# Side-chain replacements in a minibinder against a virion structural protein

The target is a virion structural protein from a bacterial source, possibly a single domain of it. Its binding site is a face of β-strands and adjoining loops, where hydrophobic side chains lie among charged ones. All structures and outcomes here are model predictions, not experimental results.

Target sequence: MVVRTEILSRPKGGLYNQFDEVEDVATTSAFVTALDIDLRAVRESVVIIHNVTAGDLDYQILANARDFSNIVAPTGTNDDDKGWVSLQSASIASGAIPAIETLSNPYTRMVIQIKHTTATTDVSIWHRGES

Starting binder, 94 residues in three helices: HSHSKAKFKFRFSEEEEEESEEGRGEEEEELFEQFEKLLEKIVEDGGRNPEEYKKLLKLMREMMRNFSVSEIRRMAKKFARAYEEFAREQEKKQ

The two are predicted to dock like this:
């Protein structure tokens, strides 16, 4: 699993441009965090998630509006008490076109979690954020 | 500062008609044409050609890196509409 965050030089117009990606995510039948994203300078986001393996990929996008330094990572238990809200939860069938999620952010942090009934490394996720 | 409660739950929807601000950039139109042609091939081949899928993902990554968020949103809506249209036409051919 390779995780990258890059501040892009202005592709068009925006002052701040963030690109986050993860490749070759090792999935399990329980949700694992694939991306943990700093949104402090990001007001608009697009997330793309794709699944090219057999079976369904389940994903959830969690967000938190607390002060970034005070956020406790989600664990799957009592996460709403830690300030996490679910922005999206859905499934992508094998071979389907990638899921594309668009978000406007009053949040300081976003976590994208995935699970799959078969272990796979053919899952990739991209996030593009802009101020 | 962000008062975006009405915005933060925005999701791409195929039913939304957007008279978007004109995407008049030559680069945006050129990229979308590549998406459209590739998508038509993928639907026609029933998704059996992994190289076409790999190319689609490369184009989507290029979109994410090189365009503004508003341009990406606009192209994604057009992409989903084109996909559904090609899928419907392919079903009629049986």
């Amino acid at each position: 699993m390779v995780v990258r965050t890059e501040i892009l030089s202005r592709p068009k117009g925006g002052l701040y441009n963030q690109f986050d990606e993860v490749e070759d995510v090792a999935t399990t039948s329980a949700f694992v965090t694939a991306l943990d994203i700093d949104l402090r300078a990001v007001r608009e986001s697009v997330v793309i998630i794709h699944n090219v393996t057999a079976g369904d990929l389940d994903y959830q996008i969690l967000a938190n509006a607390r002060d970034f330094s005070n956020i406790v990572a989600p664990t799957g238990t009592n996460d709403d008490d830690k300030g996490w809200v679910s922005l999206q939860s859905a499934s992508i069938a094998s071979g389907a076109i990638p899921a594309i999620e668009t978000l406007s952010n009053p949040y300081t942090r976003m976590v994208i979690q995935i699970k799959h009934t078969t272990a796979t490394t053919d899952v990739s996720i991209w996030h593009r954020g802009e101020s | 500062h962000s008062h975006s409660k009405a915005k933060f739950k925005f999701r791409f929807s195929e039913e939304e008609e957007e008279e978007s601000e004109e995407g008049r950039g030559e680069e945006e139109e050129e990229l979308f044409e590549q998406f459209e042609k590739l998508l038509e091939k993928i639907v026609e081949d029933g998704g059996r050609n992994p190289e076409e899928y790999k190319k689609l993902l490369k184009l989507m990554r290029e979109m994410m890196r090189n365009f503004s968020v508003s341009e990406i949103r606009r192209m994604a809506k057009k992409f989903a509409r084109a996909y559904e249209e090609f899928a419907r036409e392919q079903e009629k051919k049986q």

Each variant is compared with the reference, the best design so far. Replaced residues belong to the binder.

## Met64Ser and Glu71Gln

This pair is annotated as strongly affinity-reducing in the prediction. In the reference, Met64 on helix 2 lies against target Phe19, Val46, Ile48, Trp126, His127 and Arg128, while Glu71 on helix 3 forms a salt bridge with target Lys12. Serine is too small to fill the methionine's place, and glutamine lacks the charge. The variant cannot be placed reliably on the target, so its contacts are unknown.

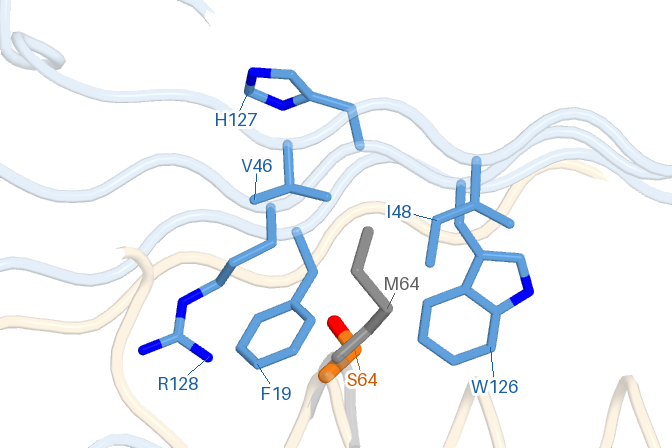
Met64Ser beside target Phe19, Val46, Ile48 and Trp126, with the old side chain gray, the new one orange and target residues blue. Only one of the repeated predictions is pictured each time, with dashes for its possible hydrogen bonds; the text counts only contacts that most of the models share.

## Arg61Val and Arg73Tyr

These replacements are expected to weaken the complex. On helix 2, Val61 keeps target Trp126 but loses Phe19 and the salt bridge to Glu21. On helix 3, Tyr73 keeps target Thr102 but loses the salt bridge to Glu44 and a hydrogen bond to the Leu103 backbone. The binder shifts, plausibly because both charge pairs are gone.

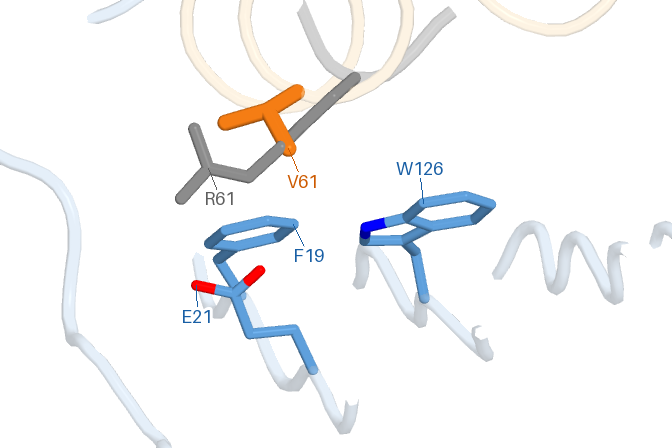
Arg61Val with target Phe19, Glu21 and Trp126.

## Ile72Asn and Arg73Gln

Placed in the reference, this helix 3 pair shifts predicted binding unfavorably. Ile72 touches target Val46 and Arg128, whereas polar Asn72 retains only Val46. Gln73, like tyrosine, keeps Thr102 without engaging Glu44 or Leu103, and the binder moves. Both results suggest that position 73 benefits from a long, positive side chain.

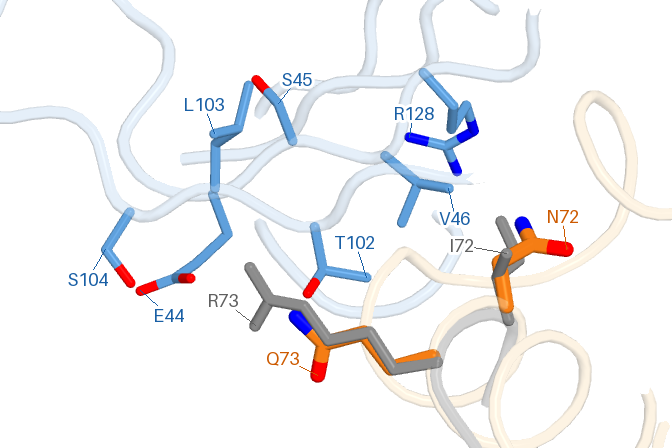
Ile72Asn and Arg73Gln with target Glu44, Val46, Thr102, Leu103 and Arg128.

## Leu56His and Glu71Ile

The predicted annotation is strongly affinity-reducing. Leu56 on helix 2 only grazes target Pro98, and histidine makes no lasting contact. Ile71 gives up the salt bridge to target Lys12. Lost charge pairing may contribute, but these modest changes do not fully explain so large a drop.

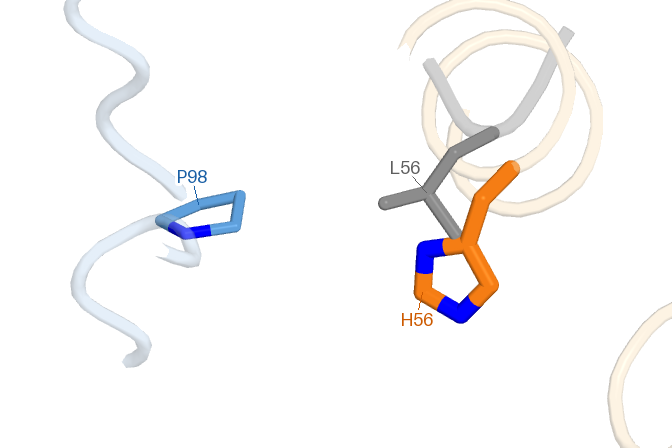
Leu56His with target Pro98.

## Lys7Thr and Arg61Val

This variant is expected to form a weaker complex. Lys7 on helix 1 has no stable contact, and threonine merely brushes target Ser91, Pro98 and Ala99. Val61 again loses target Phe19 and Glu21 as the binder shifts. The recurrence points to Arg61Val as the likelier cause.

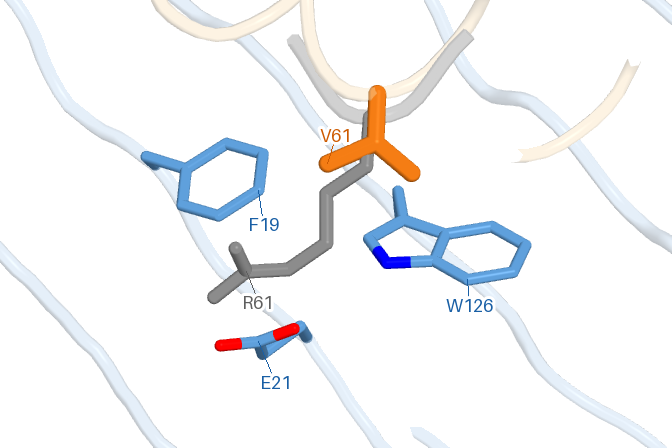
Arg61Val with target Phe19, Glu21 and Trp126.

## Tyr53His and Ser68Thr

Together, these replacements shift modelled binding favorably. Tyr53 on helix 2 rests on target Val52 and Gly95 and hydrogen-bonds to the Gly95 and Ala96 backbone. The smaller histidine keeps the Gly95 contacts and now touches and hydrogen-bonds to target His50. In the loop after helix 2, Thr68 settles against target Lys12, which serine only skims.

Binder Leu56 also gains target Ile97, while binder Glu27 loses its salt bridge to Lys12. Either replacement could account for the gain, and both pass into the new reference.

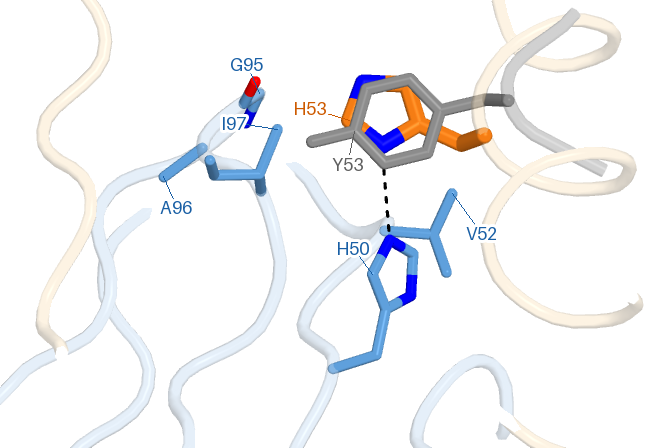
Tyr53His with target His50, Val52, Gly95 and Ala96.

## Phe10Leu and Ile42His

The prediction marks this helix 1 pair as strongly affinity-reducing. Phe10 touches target Ile100, and leucine does not. Position 42 remains marginal, trading slight contact with target Ile97 for Gly95. The binder moves, and its His53 loses Gly95. The original hydrophobic residues may also support the binder's fold.

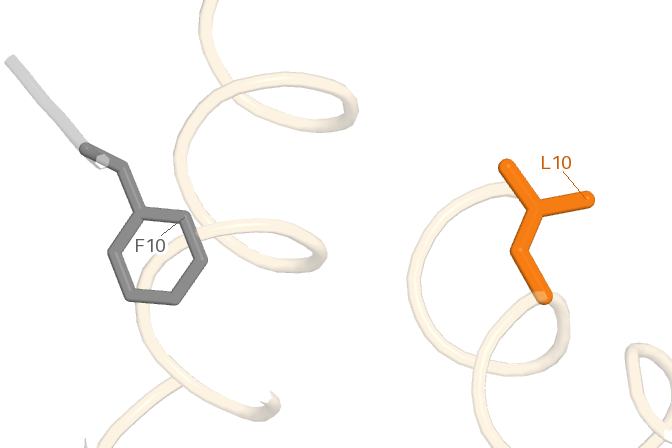
Phe10Leu, with the old binder overlaid on the new pose and no target residue near enough to draw.

## His53Tyr and Leu56Trp

These replacements are expected to weaken the complex greatly. The restored tyrosine touches target His50 and Val52 but lacks histidine's hydrogen bonds. Trp56 keeps target Pro98 and exchanges Ile97 for His50. The binder shifts, and its Glu71 loses the salt bridge to target Lys12. Two bulky rings beside His50 probably crowd this end of helix 2.

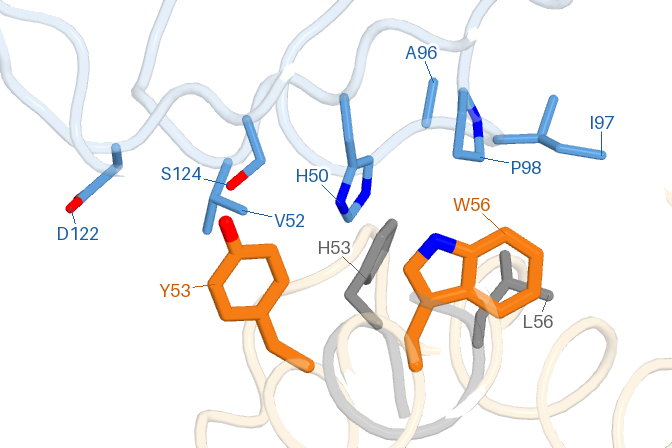
His53Tyr and Leu56Trp with target His50, Val52, Ile97 and Pro98.

## Arg11His and Met64Ser

In the reference, this pair shifts predicted binding very unfavorably. Arg11 on helix 1 touches target Glu101 and makes backbone hydrogen bonds with Thr102, none of which histidine retains. Ser64 preserves the backbone hydrogen bond to target Arg128 but loses all of methionine's packing, and the binder moves. Both Met64Ser variants fare very poorly, which suggests that this packing is central.

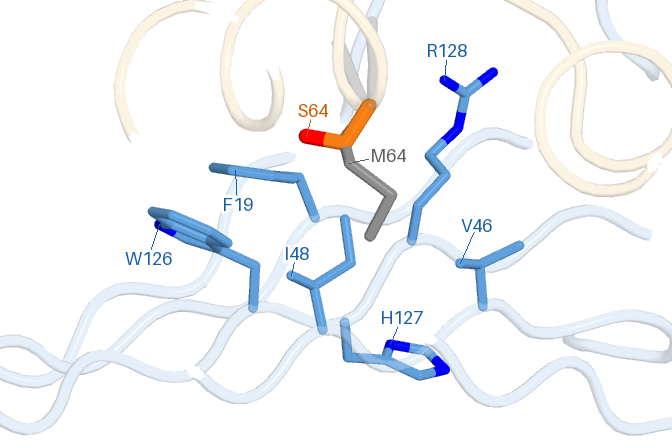
Met64Ser with target Phe19, Val46, Ile48, Trp126 and Arg128.

## Arg61Lys and Glu71Val

The computed annotation is affinity-reducing. Lys61 keeps target Phe19, Trp126 and Glu21, adds a salt bridge to Glu23, and avoids arginine's close approach to the like-charged target Arg4. Val71 loses target Lys12, and the binder shifts. Because lysine's contacts look sound, the loss of Glu71 is the more plausible cause.

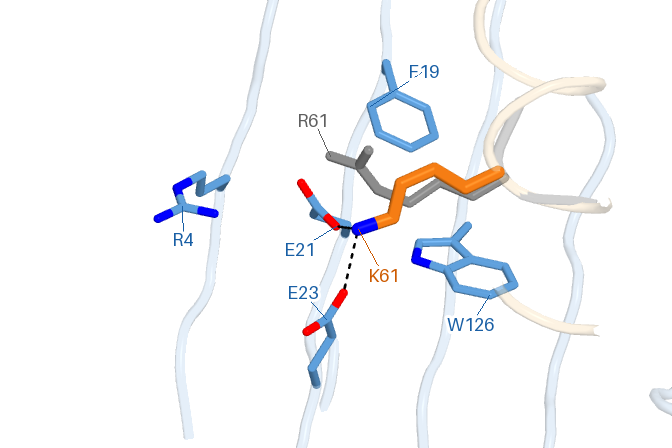
Arg61Lys with target Arg4, Phe19, Glu21, Glu23 and Trp126.

## Arg11Met and Glu14Thr

This helix 1 pair is expected to leave the complex about as strong as before, so the reference stays. Met11 loses target Glu101 and Thr102 as the binder shifts, and position 14 has no lasting contact in either form. Arg11's contacts thus appear dispensable, further implicating Met64Ser in the Arg11His variant.

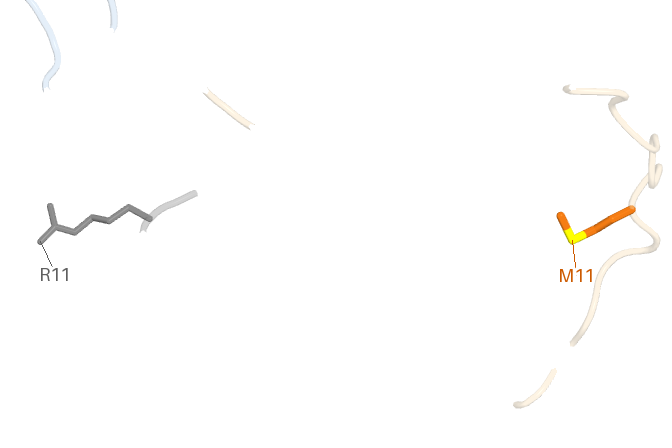
Arg11Met, with the old binder overlaid on the new pose and no target residue within drawing range.

## Lys54Arg and Leu57Ser

Introduced into the reference, this helix 2 pair shifts predicted binding favorably. Neither residue at position 54 holds a target contact. Leu57 lies against target His50 and Trp126, whereas serine keeps Trp126 and hydrogen-bonds to His50. Binder Leu56 now reaches His50, and Arg61 adds a salt bridge to target Glu23.

A small hydroxyl side chain appears to suit the polar imidazole, although Leu57Ser is not tested alone. Both replacements join the reference.

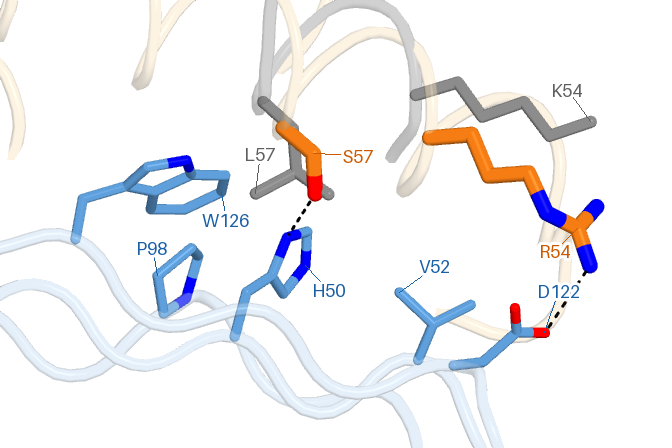
Lys54Arg and Leu57Ser with target His50, Pro98 and Trp126.

## Arg65Lys and Val69Ile

The predicted annotation is affinity-neutral, and neither replacement is kept. On helix 2, Lys65 reproduces arginine's salt bridge to target Glu6 and its contact with Phe19. On helix 3, Ile69 spreads beyond target Glu130 to Glu44, Ser45, Val46, Arg128 and Gly129, but loses valine's backbone hydrogen bond to Glu130. These changes may offset each other.

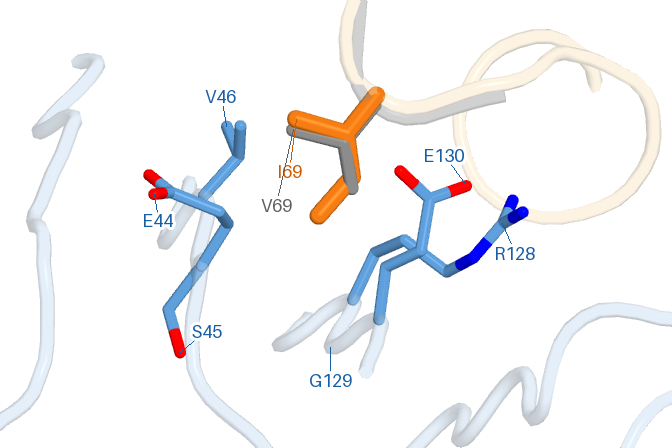
Val69Ile with target Glu44, Val46, Arg128 and Glu130.

## Ser4Glu and Glu52Ala

These replacements are expected to leave binding essentially unchanged and are not retained. Neither position 4 on helix 1 nor position 52 on helix 2 engages the target steadily, before or after. Binder Leu39 gains target Ile97 without evident benefit.

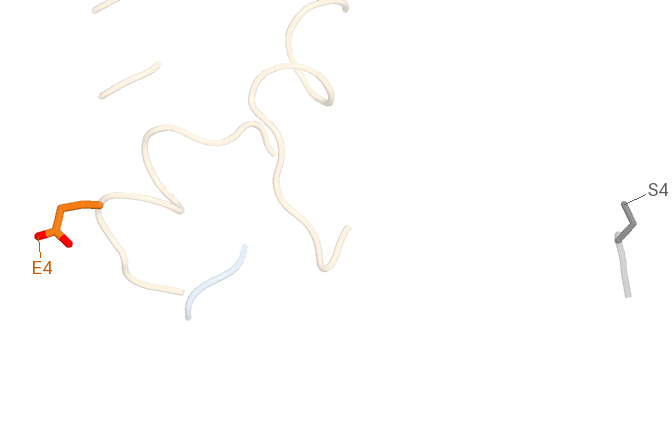
Ser4Glu, with the old binder overlaid on the new pose and no target residue close enough to show.

## Leu56Met and Ala76Pro

Added to the reference, this pair shifts modelled binding very unfavorably. Met56 keeps target His50 and Pro98, and Pro76 keeps target Ile100, so their contacts do not explain the result. Proline lacks the amide hydrogen needed within a helix and may distort helix 3, consistent with the binder's altered position.

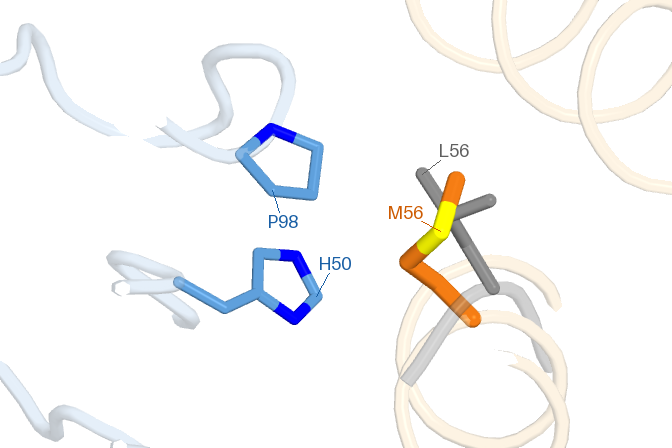
Leu56Met with target His50 and Pro98.

## Arg24Tyr and Glu27Asp

The prediction classes this helix 1 pair as affinity-neutral, and it is not adopted. Tyr24 rests on target Lys12, where arginine only grazes Pro11 and Lys12. Position 27 has no stable contact as either acid. The added peripheral packing seems to matter little.

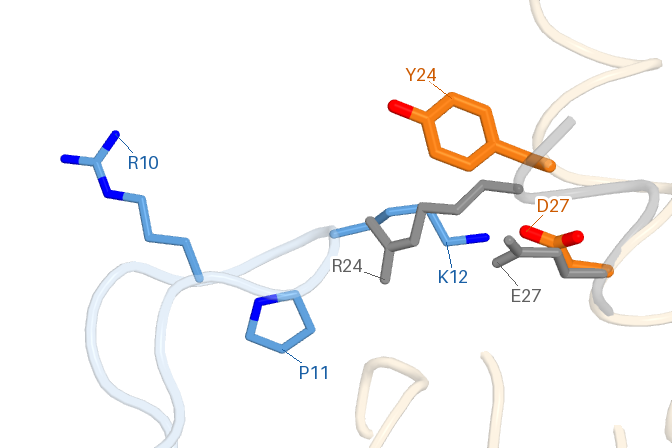
Arg24Tyr and Glu27Asp with target Arg10, Pro11 and Lys12.

## Final design

The best design carries Tyr53His, Lys54Arg, Leu57Ser and Ser68Thr. It is predicted to bind far better than the starting binder, with a confidently modelled interface.

Final sequence: HSHSKAKFKFRFSEEEEEESEEGRGEEEEELFEQFEKLLEKIVEDGGRNPEEHRKLSKLMREMMRNFTVSEIRRMAKKFARAYEEFAREQEKKQ

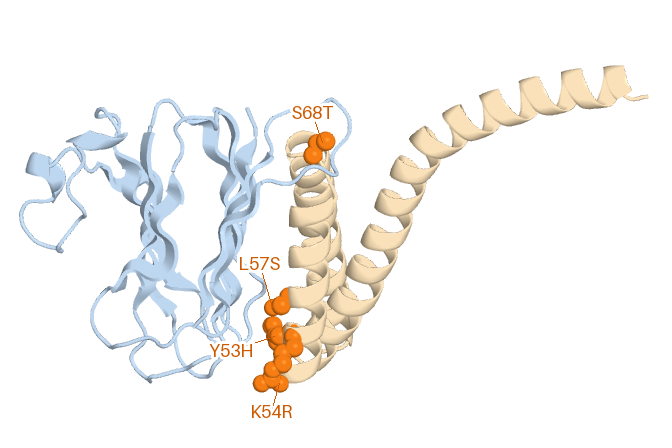
The final complex, with the target pale blue, the binder pale orange and side chains that differ from the start as orange spheres.

## What the predictions favor

Helices 2 and 3 carry the interface. The predictions favor a long hydrophobic side chain at binder position 64, against target Phe19, Val46, Ile48 and Trp126. Binder Met60, Ile72, Ala76, Phe79 and Tyr83 extend this packing across target Val46, Ile48, Ile97, Pro98 and Ile100. Beside target His50, compact hydrogen-bonding residues are preferred at binder positions 53 and 57, with leucine at 56.

Positive side chains suit binder position 61 near target Glu21 and Glu23, position 65 near Glu6, and position 73 near Glu44. Glutamate appears preferable at 71, where it can pair with target Lys12.

Since replacements come in pairs, individual effects remain inferences. The predictions argue against shrinking Met64, removing the charges at 61, 71 or 73, crowding target His50 with large rings, placing proline in helix 3, or replacing Phe10 and Ile42 together.